# Side-chain chemistry of a minibinder against a PRD domain-containing protein

A surface that mixes nonpolar side chains with charges of both signs poses a double problem: a binder must cover the hydrocarbon while leaving each nearby charge with water or a suitable partner. The site considered here, on a PRD domain-containing protein, is such a surface, and the binder is a helical miniprotein of 73 residues.

Target sequence: MTRRTARTTAGDGTGGPAGGGEGPLTERVAEAVADSSEPVTDTDRADLAELLPLIRRHAAQQGLVLDEERQLAVAVHALAFVRRVRHGERLDPLADELYAEVPGALLTAARQLVDAYCTPRGHTAPDSEVLLLALHFAVARHTGSGARPGDTETTRGAQA

Starting binder sequence: MSERRLRRLEVILSILSPMLREYDLVYYGSDPEARRRVERSPAGRRAERRIRRYRQRLRRTIAQMDAEERAAQ

In silico complex, binder last:
């Protein structure tokens, strides 16, 4: 029972590579699936680094606000998605009735997102992938006029 | 989108999310050959049973919400 415990030297390399814009979320995904038989790999990190910004952009274009729990849930789903694309696996069909549950604009946005990721990789994802992503978007808050956390009014003190 | 429709979608996803999480926890990174191996394993069979129960619950829940909507017309 020889396990590779090469990770005993924590902190020596001063930690791993600093993530770009989506690095913290990718780290949370890695933590969330650490108990799985397939922990996040460098290839997964590279794929998520391409996909997660697309998810963020398309969600923002629809006026969606994803809280941290929803962001993590979508990102964990994204991990499974990039792995299916990489392996050429097609997700099984979902119930046809679900397509009527999601606003057409979100299905269109999800299709554009999925195609933007898959086309450069030579893949065409099945409609079930589009539906699942659209469902995650649909349950996100639709707060196009969102309550900005910022202070209304220039609370001055900007120069302070 | 109406508040009723949003709640309906939240209910649907509340069943789908744990179902897909069971799938993802078992099949993360699996190519077709690895997937077949996992499907035959005890852990994979347990996960498949849970996924099947989630699917049944989803179907029943959608049918129930449809019936409620028809009754409210």
């Amino acid at each position: 029972m020889t396990r590779r415990t090469a990770r005993t030297t924590a902190g020596d390399g001063t930690g791993g590579p600093a993530g770009g814009g989506e690095g913290p979320l990718t780290e949370r995904v890695a933590e969330a699936v650490a108990d799985s038989s397939e922990p996040v790999t460098d290839t997964d990190r590279a794929d998520l680094a391409e996909l997660l910004p697309l998810i963020r952009r398309h969600a923002a274009q629809q006026g969606l606000v994803l809280d941290e729990e929803r962001q993590l849930a979508v990102a964990v789903h994204a991990l499974a998605f990039v792995r299916r694309v990489r392996h050429g696996e097609r997700l099984d069909p979902l119930a046809d009735e679900l397509y009527a549950e999601v606003p057409g604009a979100l299905l269109t946005a999800a299709r554009q997102l999925v195609d933007a990721y898959c086309t450069p990789r030579g893949h065409t994802a099945p409609d079930s992938e589009v539906l699942l992503l659209a469902l995650h978007f649909a349950v996100a808050r639709h707060t196009g006029s969102g309550a900005r956390p910022g202070d209304t009014e220039t609370t001055r003190g900007a120069q302070a | 989108m109406s508040e009723r429709r949003l709640r309906r979608l939240e209910v649907i996803l509340s069943i789908l999310s744990p179902m897909l999480r069971e799938y993802d926890l078992v099949y993360y990174g699996s190519d077709p050959e690895a997937r077949r191996r996992v499907e035959r394993s005890p852990a994979g069979r347990r996960a498949e049973r849970r996924i099947r129960r989630y699917r049944q619950r989803l179907r029943r829940t959608i049918a129930q919400m449809d019936a409620e909507e028809r009754a409210a017309q």

All structures and outcomes described here come from computation, not from measurement. The starting binder meets the target mainly through its first helix and serves as the initial running best. Each trial applies a set of replacements to the running best and is compared with it.

## 1. R5F, D24Y and D31Y

Together, R5F, D24Y and D31Y give a design that is inferior by the score. In the starting binder, R5 hydrogen-bonds to the backbone of target A100, D24 lies against target A80 and forms a salt bridge with R84, and the loop residue D31 grazes target H87. The variant cannot be placed reliably on the target. Losing the polar pairings to aromatic rings is a plausible cause, although no replacement is tested alone.

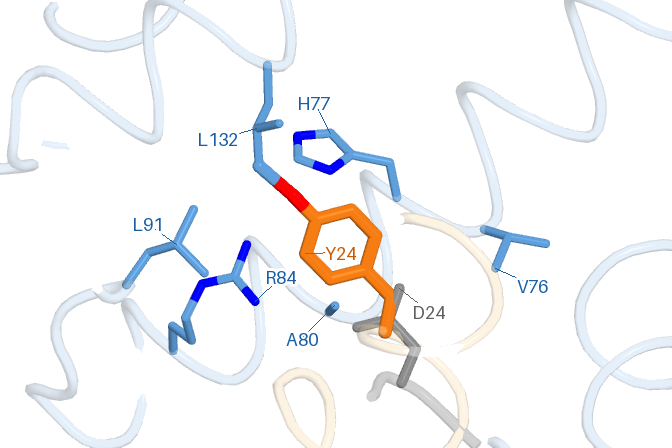
Binder replacement D24Y, with the old side chain in gray, the new in orange, and target residues including A80, R84 and L91 in blue. Only one of the repeated predictions is pictured each time, with dashes for its possible hydrogen bonds; some don't hold up in repeat predictions, and the text doesn't count them.

## 2. R8H and L9E

The pair R8H and L9E is also inferior by the score. Both original residues, on the first helix, rest against target E101, with which R8 forms a salt bridge. No dependable pose emerges afterward. Histidine is mostly uncharged and glutamate is negative, so the pair probably trades attraction to E101 for repulsion.

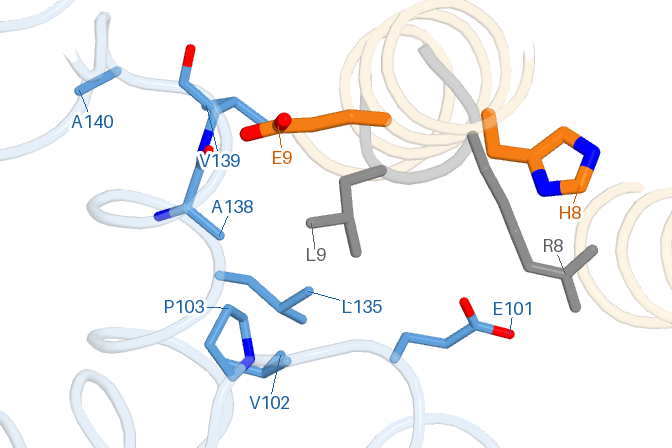
L9E and R8H near target E101, L135 and V139, with the variant overlaid on the earlier pose.

## 3. L20I, R21L and L58N

With L20I, R21L and L58N, the design is inferior to the running best by the score. Binder L20 originally contacts target L132, L58 on the third helix brushes target L98, and R21 has no stable partner. The variant's placement is uncertain. Altered branching at position 20 or added polarity at 58 may disturb the nonpolar fit.

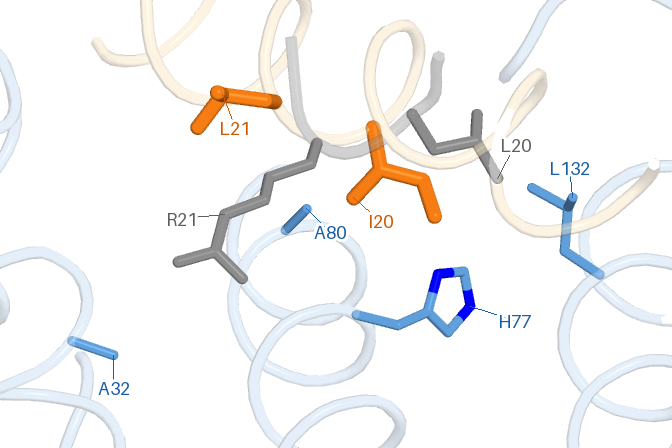
L20I and R21L with target H77, A80 and L132.

## 4. L13F and S30T

Combining L13F with S30T leaves the score essentially unchanged, and the starting design remains the running best. Binder L13 contacts target L135, H136 and V139, whereas F13 keeps L135 and V139. In the binder's loop, T30 makes a backbone hydrogen bond to target H87, which S30 only skims. The binder shifts, and its R8 stops packing against target E101, so gains and losses may cancel.

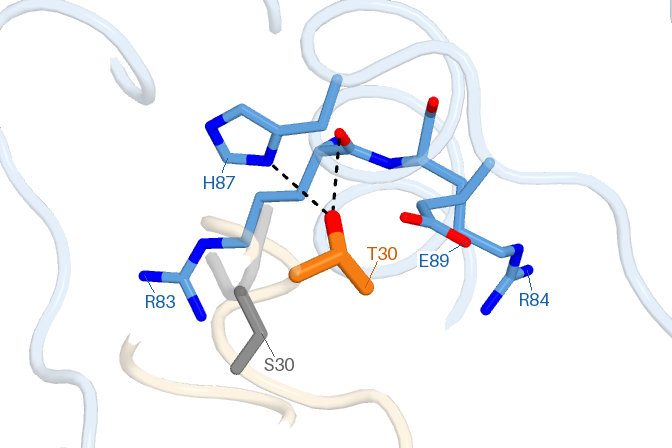
S30T beside target R83, R84, H87 and E89.

## 5. L25E and Y28L

The replacements L25E and Y28L yield a design that is far superior by the score, and it becomes the running best. Late in the first helix, Y28 lies against target E38, while L28 instead meets target R83 and R84, whose long arginine stems can accommodate hydrocarbon. Position 25 has no persistent contact before or after.

The binder also repositions: its L9 gains target A138, its L20 gains target L91, and its R55 hydrogen-bonds to the backbone of target P93. This broader engagement probably explains the advance, but neither replacement can take sole credit.

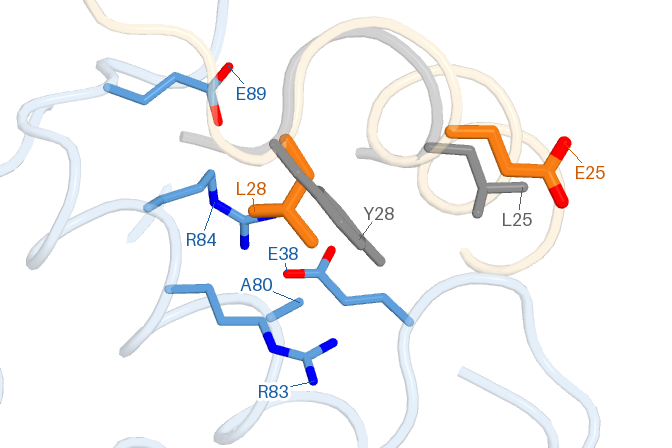
Y28L and L25E near target E38, R83 and R84, with the old binder overlaid on the new pose.

## 6. I12Y, S14T and L20G

By the score, the variant carrying I12Y, S14T and L20G is far inferior. In the running best, I12 sits against target L98 and E101, L20 covers target L91 and L132, and S14 has no lasting contact. The variant has no trustworthy pose. Glycine removes a nonpolar side chain and tends to loosen helices, while tyrosine may be too bulky for position 12.

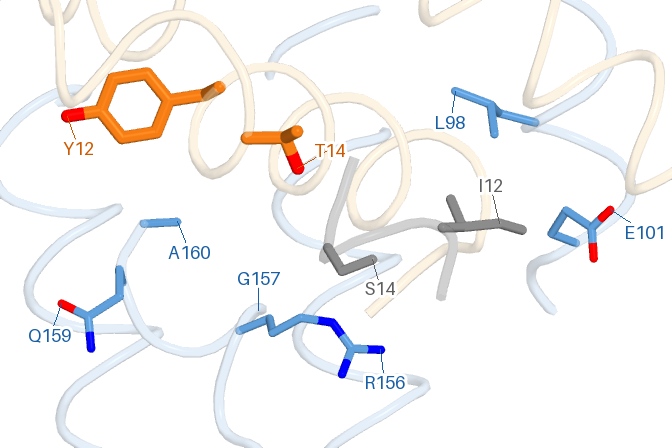
I12Y and S14T with target L98 and E101, the variant superposed on the earlier pose.

## 7. I12N and L58W

Introducing I12N and L58W makes the design markedly inferior by the score. Binder I12 and L58 converge on target L98 from the first and third helices, and no reliable arrangement is found once they are replaced. A polar amide and a large indole could each spoil this small aliphatic cluster.

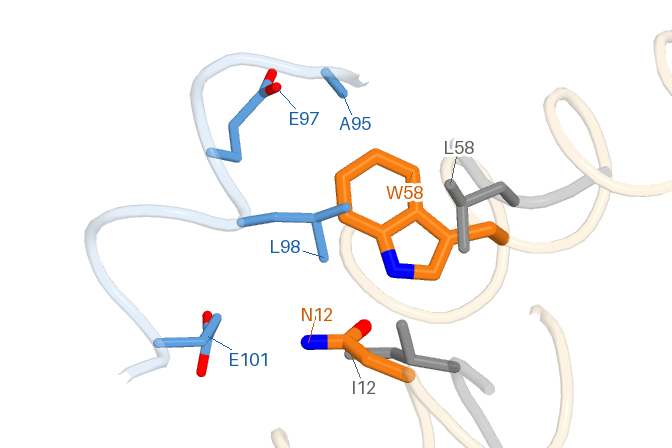
L58W and I12N near target A95, E97, L98 and E101.

## 8. L9N, L13F and S14Q

The set L9N, L13F and S14Q proves far inferior by the score. Binder L9 contacts target E101, A138 and V139, but N9 holds none of them. F13 retains only V139, and position 14 stays unengaged. As the pose moves, binder R8 and L16 lose their packing against target E101 and L98, respectively, and binder R55 loses its hydrogen bond. Since L13F is tolerated in trial 4, L9N is the likelier cause, although that trial uses a different parent.

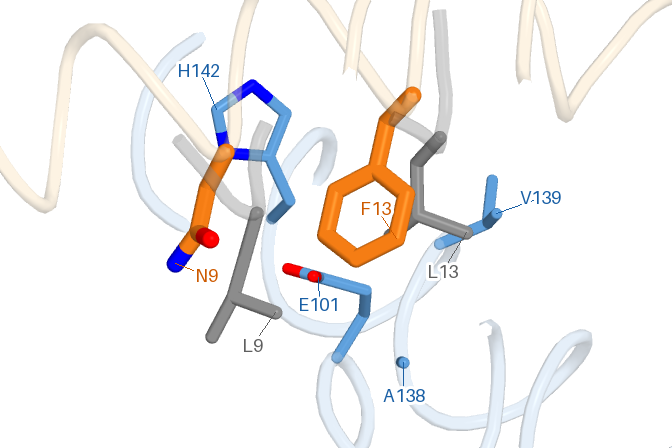
L13F and L9N with target E101, A138, V139 and H142, the old binder superposed on the new pose.

## 9. M1E, L28F and G29N

A design with M1E, L28F and G29N is superior by the score, and all three replacements are carried forward. F28 leaves target R83 and R84 for E38, while N29 supplies a side chain against target H87, which glycine hardly reaches. E1 gives up the marginal contacts of methionine with target A138 and R141.

Elsewhere, binder R5 gains target H142 and binder R59 gains target E97, while binder L9 and L13 lose target E101 and V139, respectively. The contact at position 29 may help, but this mixed exchange points to no single cause.

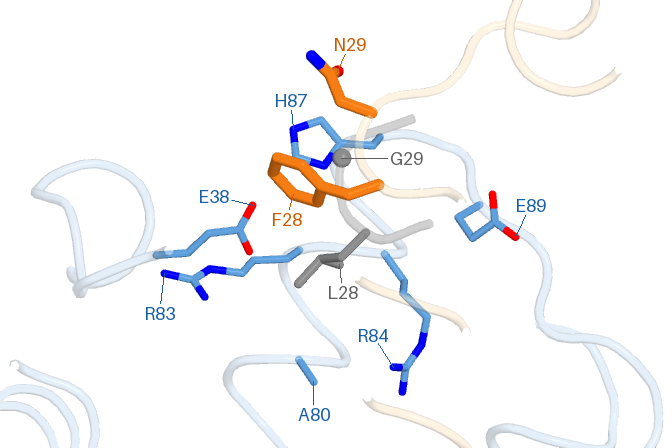
L28F and G29N among target E38, R83, R84 and H87.

## 10. P18V, Y23S and F28Y

The score is about level after P18V, Y23S and F28Y, which are not retained. Binder Y23, on the first helix, lies against target E89, L91 and D92 and hydrogen-bonds to E89 and the R90 backbone. Serine loses all of this, and binder R59 leaves target E97. However, Y28 adds target R83 and H87 to its E38 contact, and binder L16 gains target L132, which may compensate. Position 18 stays free of the target.

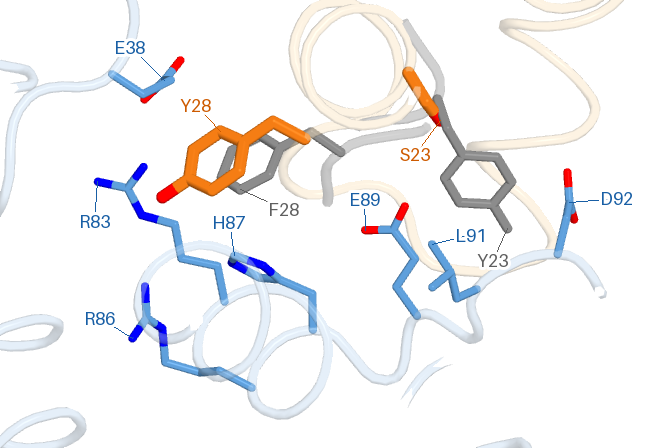
F28Y and Y23S with target E38, R83, H87, E89 and D92.

## 11. R8K, E10K and R21S

Making R8K, E10K and R21S gives a comparable score, so the running best stands. K8 preserves both the packing and the salt bridge of arginine with target E101, suggesting that either cation serves. K10 forfeits the salt bridge between binder E10 and target R70, which therefore seems dispensable. Neither residue at position 21 engages the target consistently.

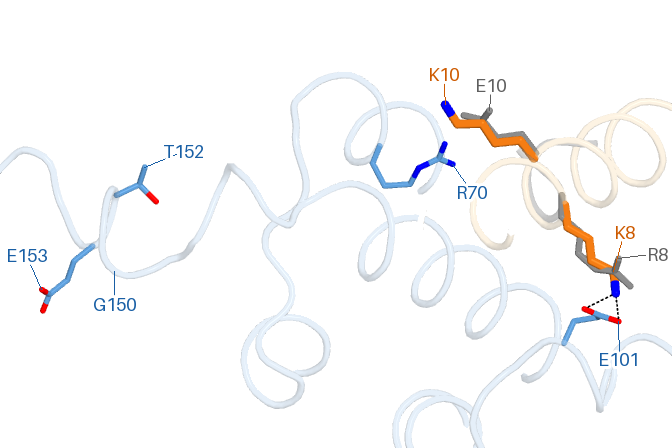
R8K and E10K with target R70 and E101.

## 12. P18A and F28P

The variant with P18A and F28P is neither superior nor inferior by the score and is set aside. Proline keeps only a trace of the phenylalanine's contact with target E38, and position 18 again has no partner. Binder R5 gains a hydrogen bond to the target E101 backbone, and binder L9 exchanges target V139 for E101 and H142. Binder Y23 and R59 lose target L91 and E97, respectively. An aromatic ring at position 28 appears unnecessary.

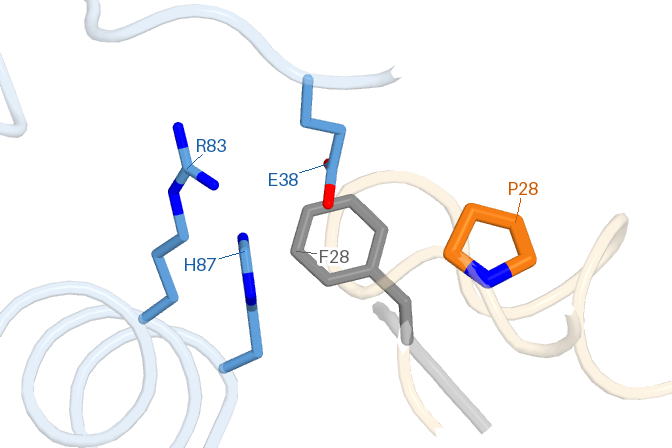
F28P near target E38, R83 and H87.

## 13. Y23R, F28L and I62L

With Y23R, F28L and I62L, the design is superior by the score and becomes the running best. In place of the tyrosine's hydrogen bonds, R23 forms salt bridges with target E89 and D92 while still lying against L91. L28 moves from target E38 to R83, R84 and H87. Position 62, on the third helix, remains peripheral, near target L98.

Binder I12 gains target L135, binder L16 moves from target L98 to L132, and binder E25 hydrogen-bonds to target S37, although binder R59 loses target E97. Matching the acidic loop with a cation is a likely contributor, but its effect is not isolated.

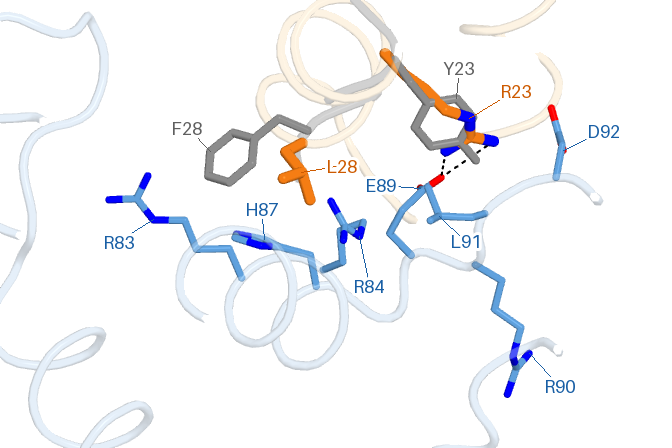
Y23R and F28L with target R83, R84, H87, E89 and D92.

## 14. I12K and S17W

Pairing I12K with S17W produces a far inferior design by the score. Binder I12 nestles among target L98, E101 and L135, whereas S17 has no regular contact. The variant cannot be positioned with confidence. Although lysine might pair with E101, burying its charge between leucines is probably costly, and the tryptophan may add crowding.

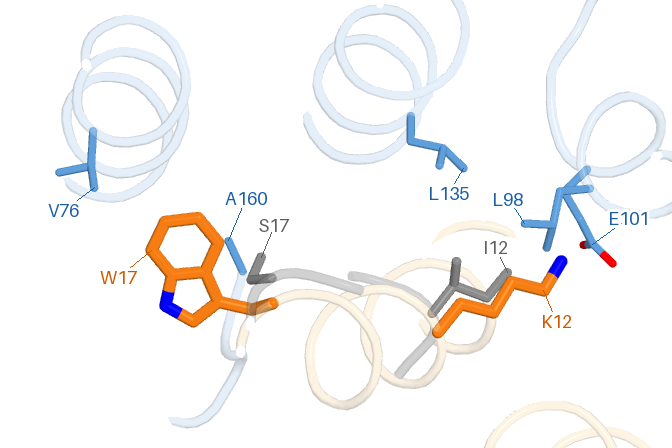
I12K and S17W near target L98, E101 and L135, with the variant overlaid on the earlier pose.

## 15. D24W, L28Y and R55I

The combination of D24W, L28Y and R55I is inferior by the score, and by a wide margin. W24 replaces the salt bridge to target R84 with packing across target E38, R83, R84, H87 and E89 and a hydrogen bond to E38. Y28 keeps target H87 but trades R83 and R84 for E38. I55 loses the hydrogen bond to target P93 and merely grazes A95.

Binder R23 and E25 also lose target L91 and S37, respectively, though binder R59 gains a salt bridge with target E97. Broad aromatic contact over charged residues apparently fails to repay the specific interactions lost.

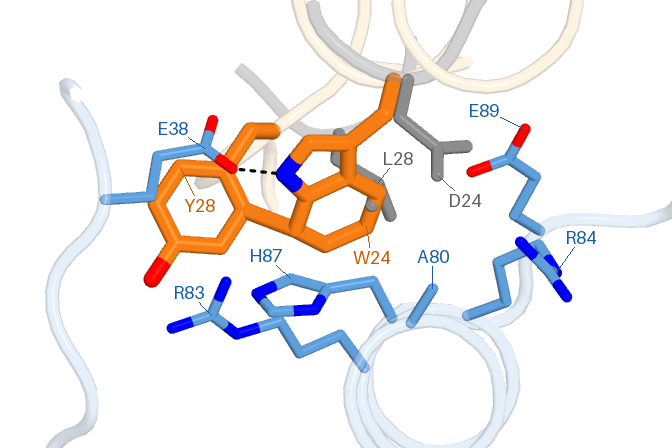
D24W and L28Y among target E38, R83, R84, H87 and E89.

## 16. L13Q, R23E and R55M

By the score, L13Q, R23E and R55M together are far inferior, and the running best is unchanged. No credible pose is obtained, so the explanation is inferred from the old contacts. Glutamine puts an amide where L13 meets target L135 and H136, glutamate would oppose target E89 and D92, and the methionine side chain cannot donate a hydrogen bond to target P93.

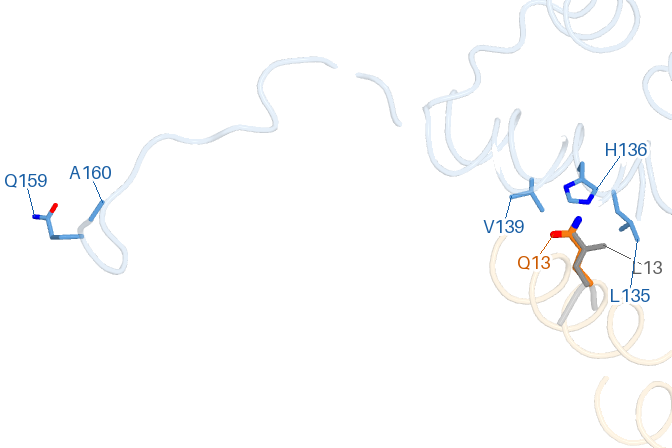
L13Q with target L135, H136 and V139.

## What the predictions favor

The overall best design is that of trial 13, which is far superior to the start by the score. It carries M1E, Y23R, L25E, Y28L, G29N and I62L.

Final binder sequence: ESERRLRRLEVILSILSPMLRERDEVYLNSDPEARRRVERSPAGRRAERRIRRYRQRLRRTLAQMDAEERAAQ

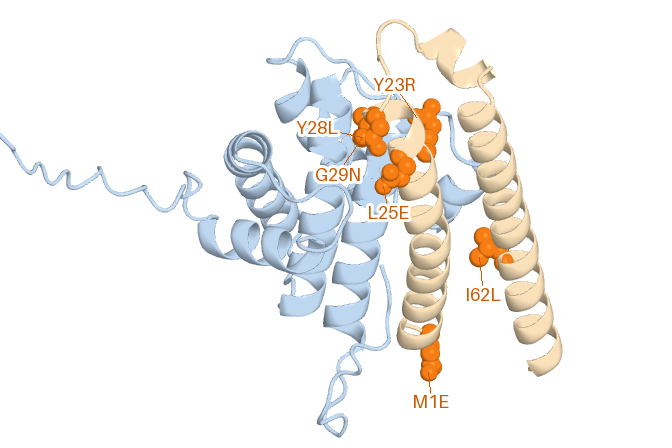
The final complex, with the target in pale blue, the binder in pale orange, and side chains that differ from the start as orange spheres.

The predictions favor an aliphatic stripe along the binder's first helix. L9, I12, L13, L16 and L20 together cover target L91, L98, L132, L135, A138 and V139, with support from binder L6 and L58. At the far end of that helix, leucine at position 28 fits against target R83, R84 and H87, although this position tolerates other shapes.

Around this core, predicted binding favors complementary polar groups: arginine or lysine at binder position 8 for target E101, arginine at 23 for target E89 and D92, aspartate at 24 for target R84, and a donor such as arginine at 55 for the target P93 backbone. The predictions disfavor polar or charged residues at binder positions 9, 12 and 13, loss of leucine at 20 or 58, an acid at 23, and aromatic rings at 24. Because every trial combines replacements, each of these preferences remains an inference.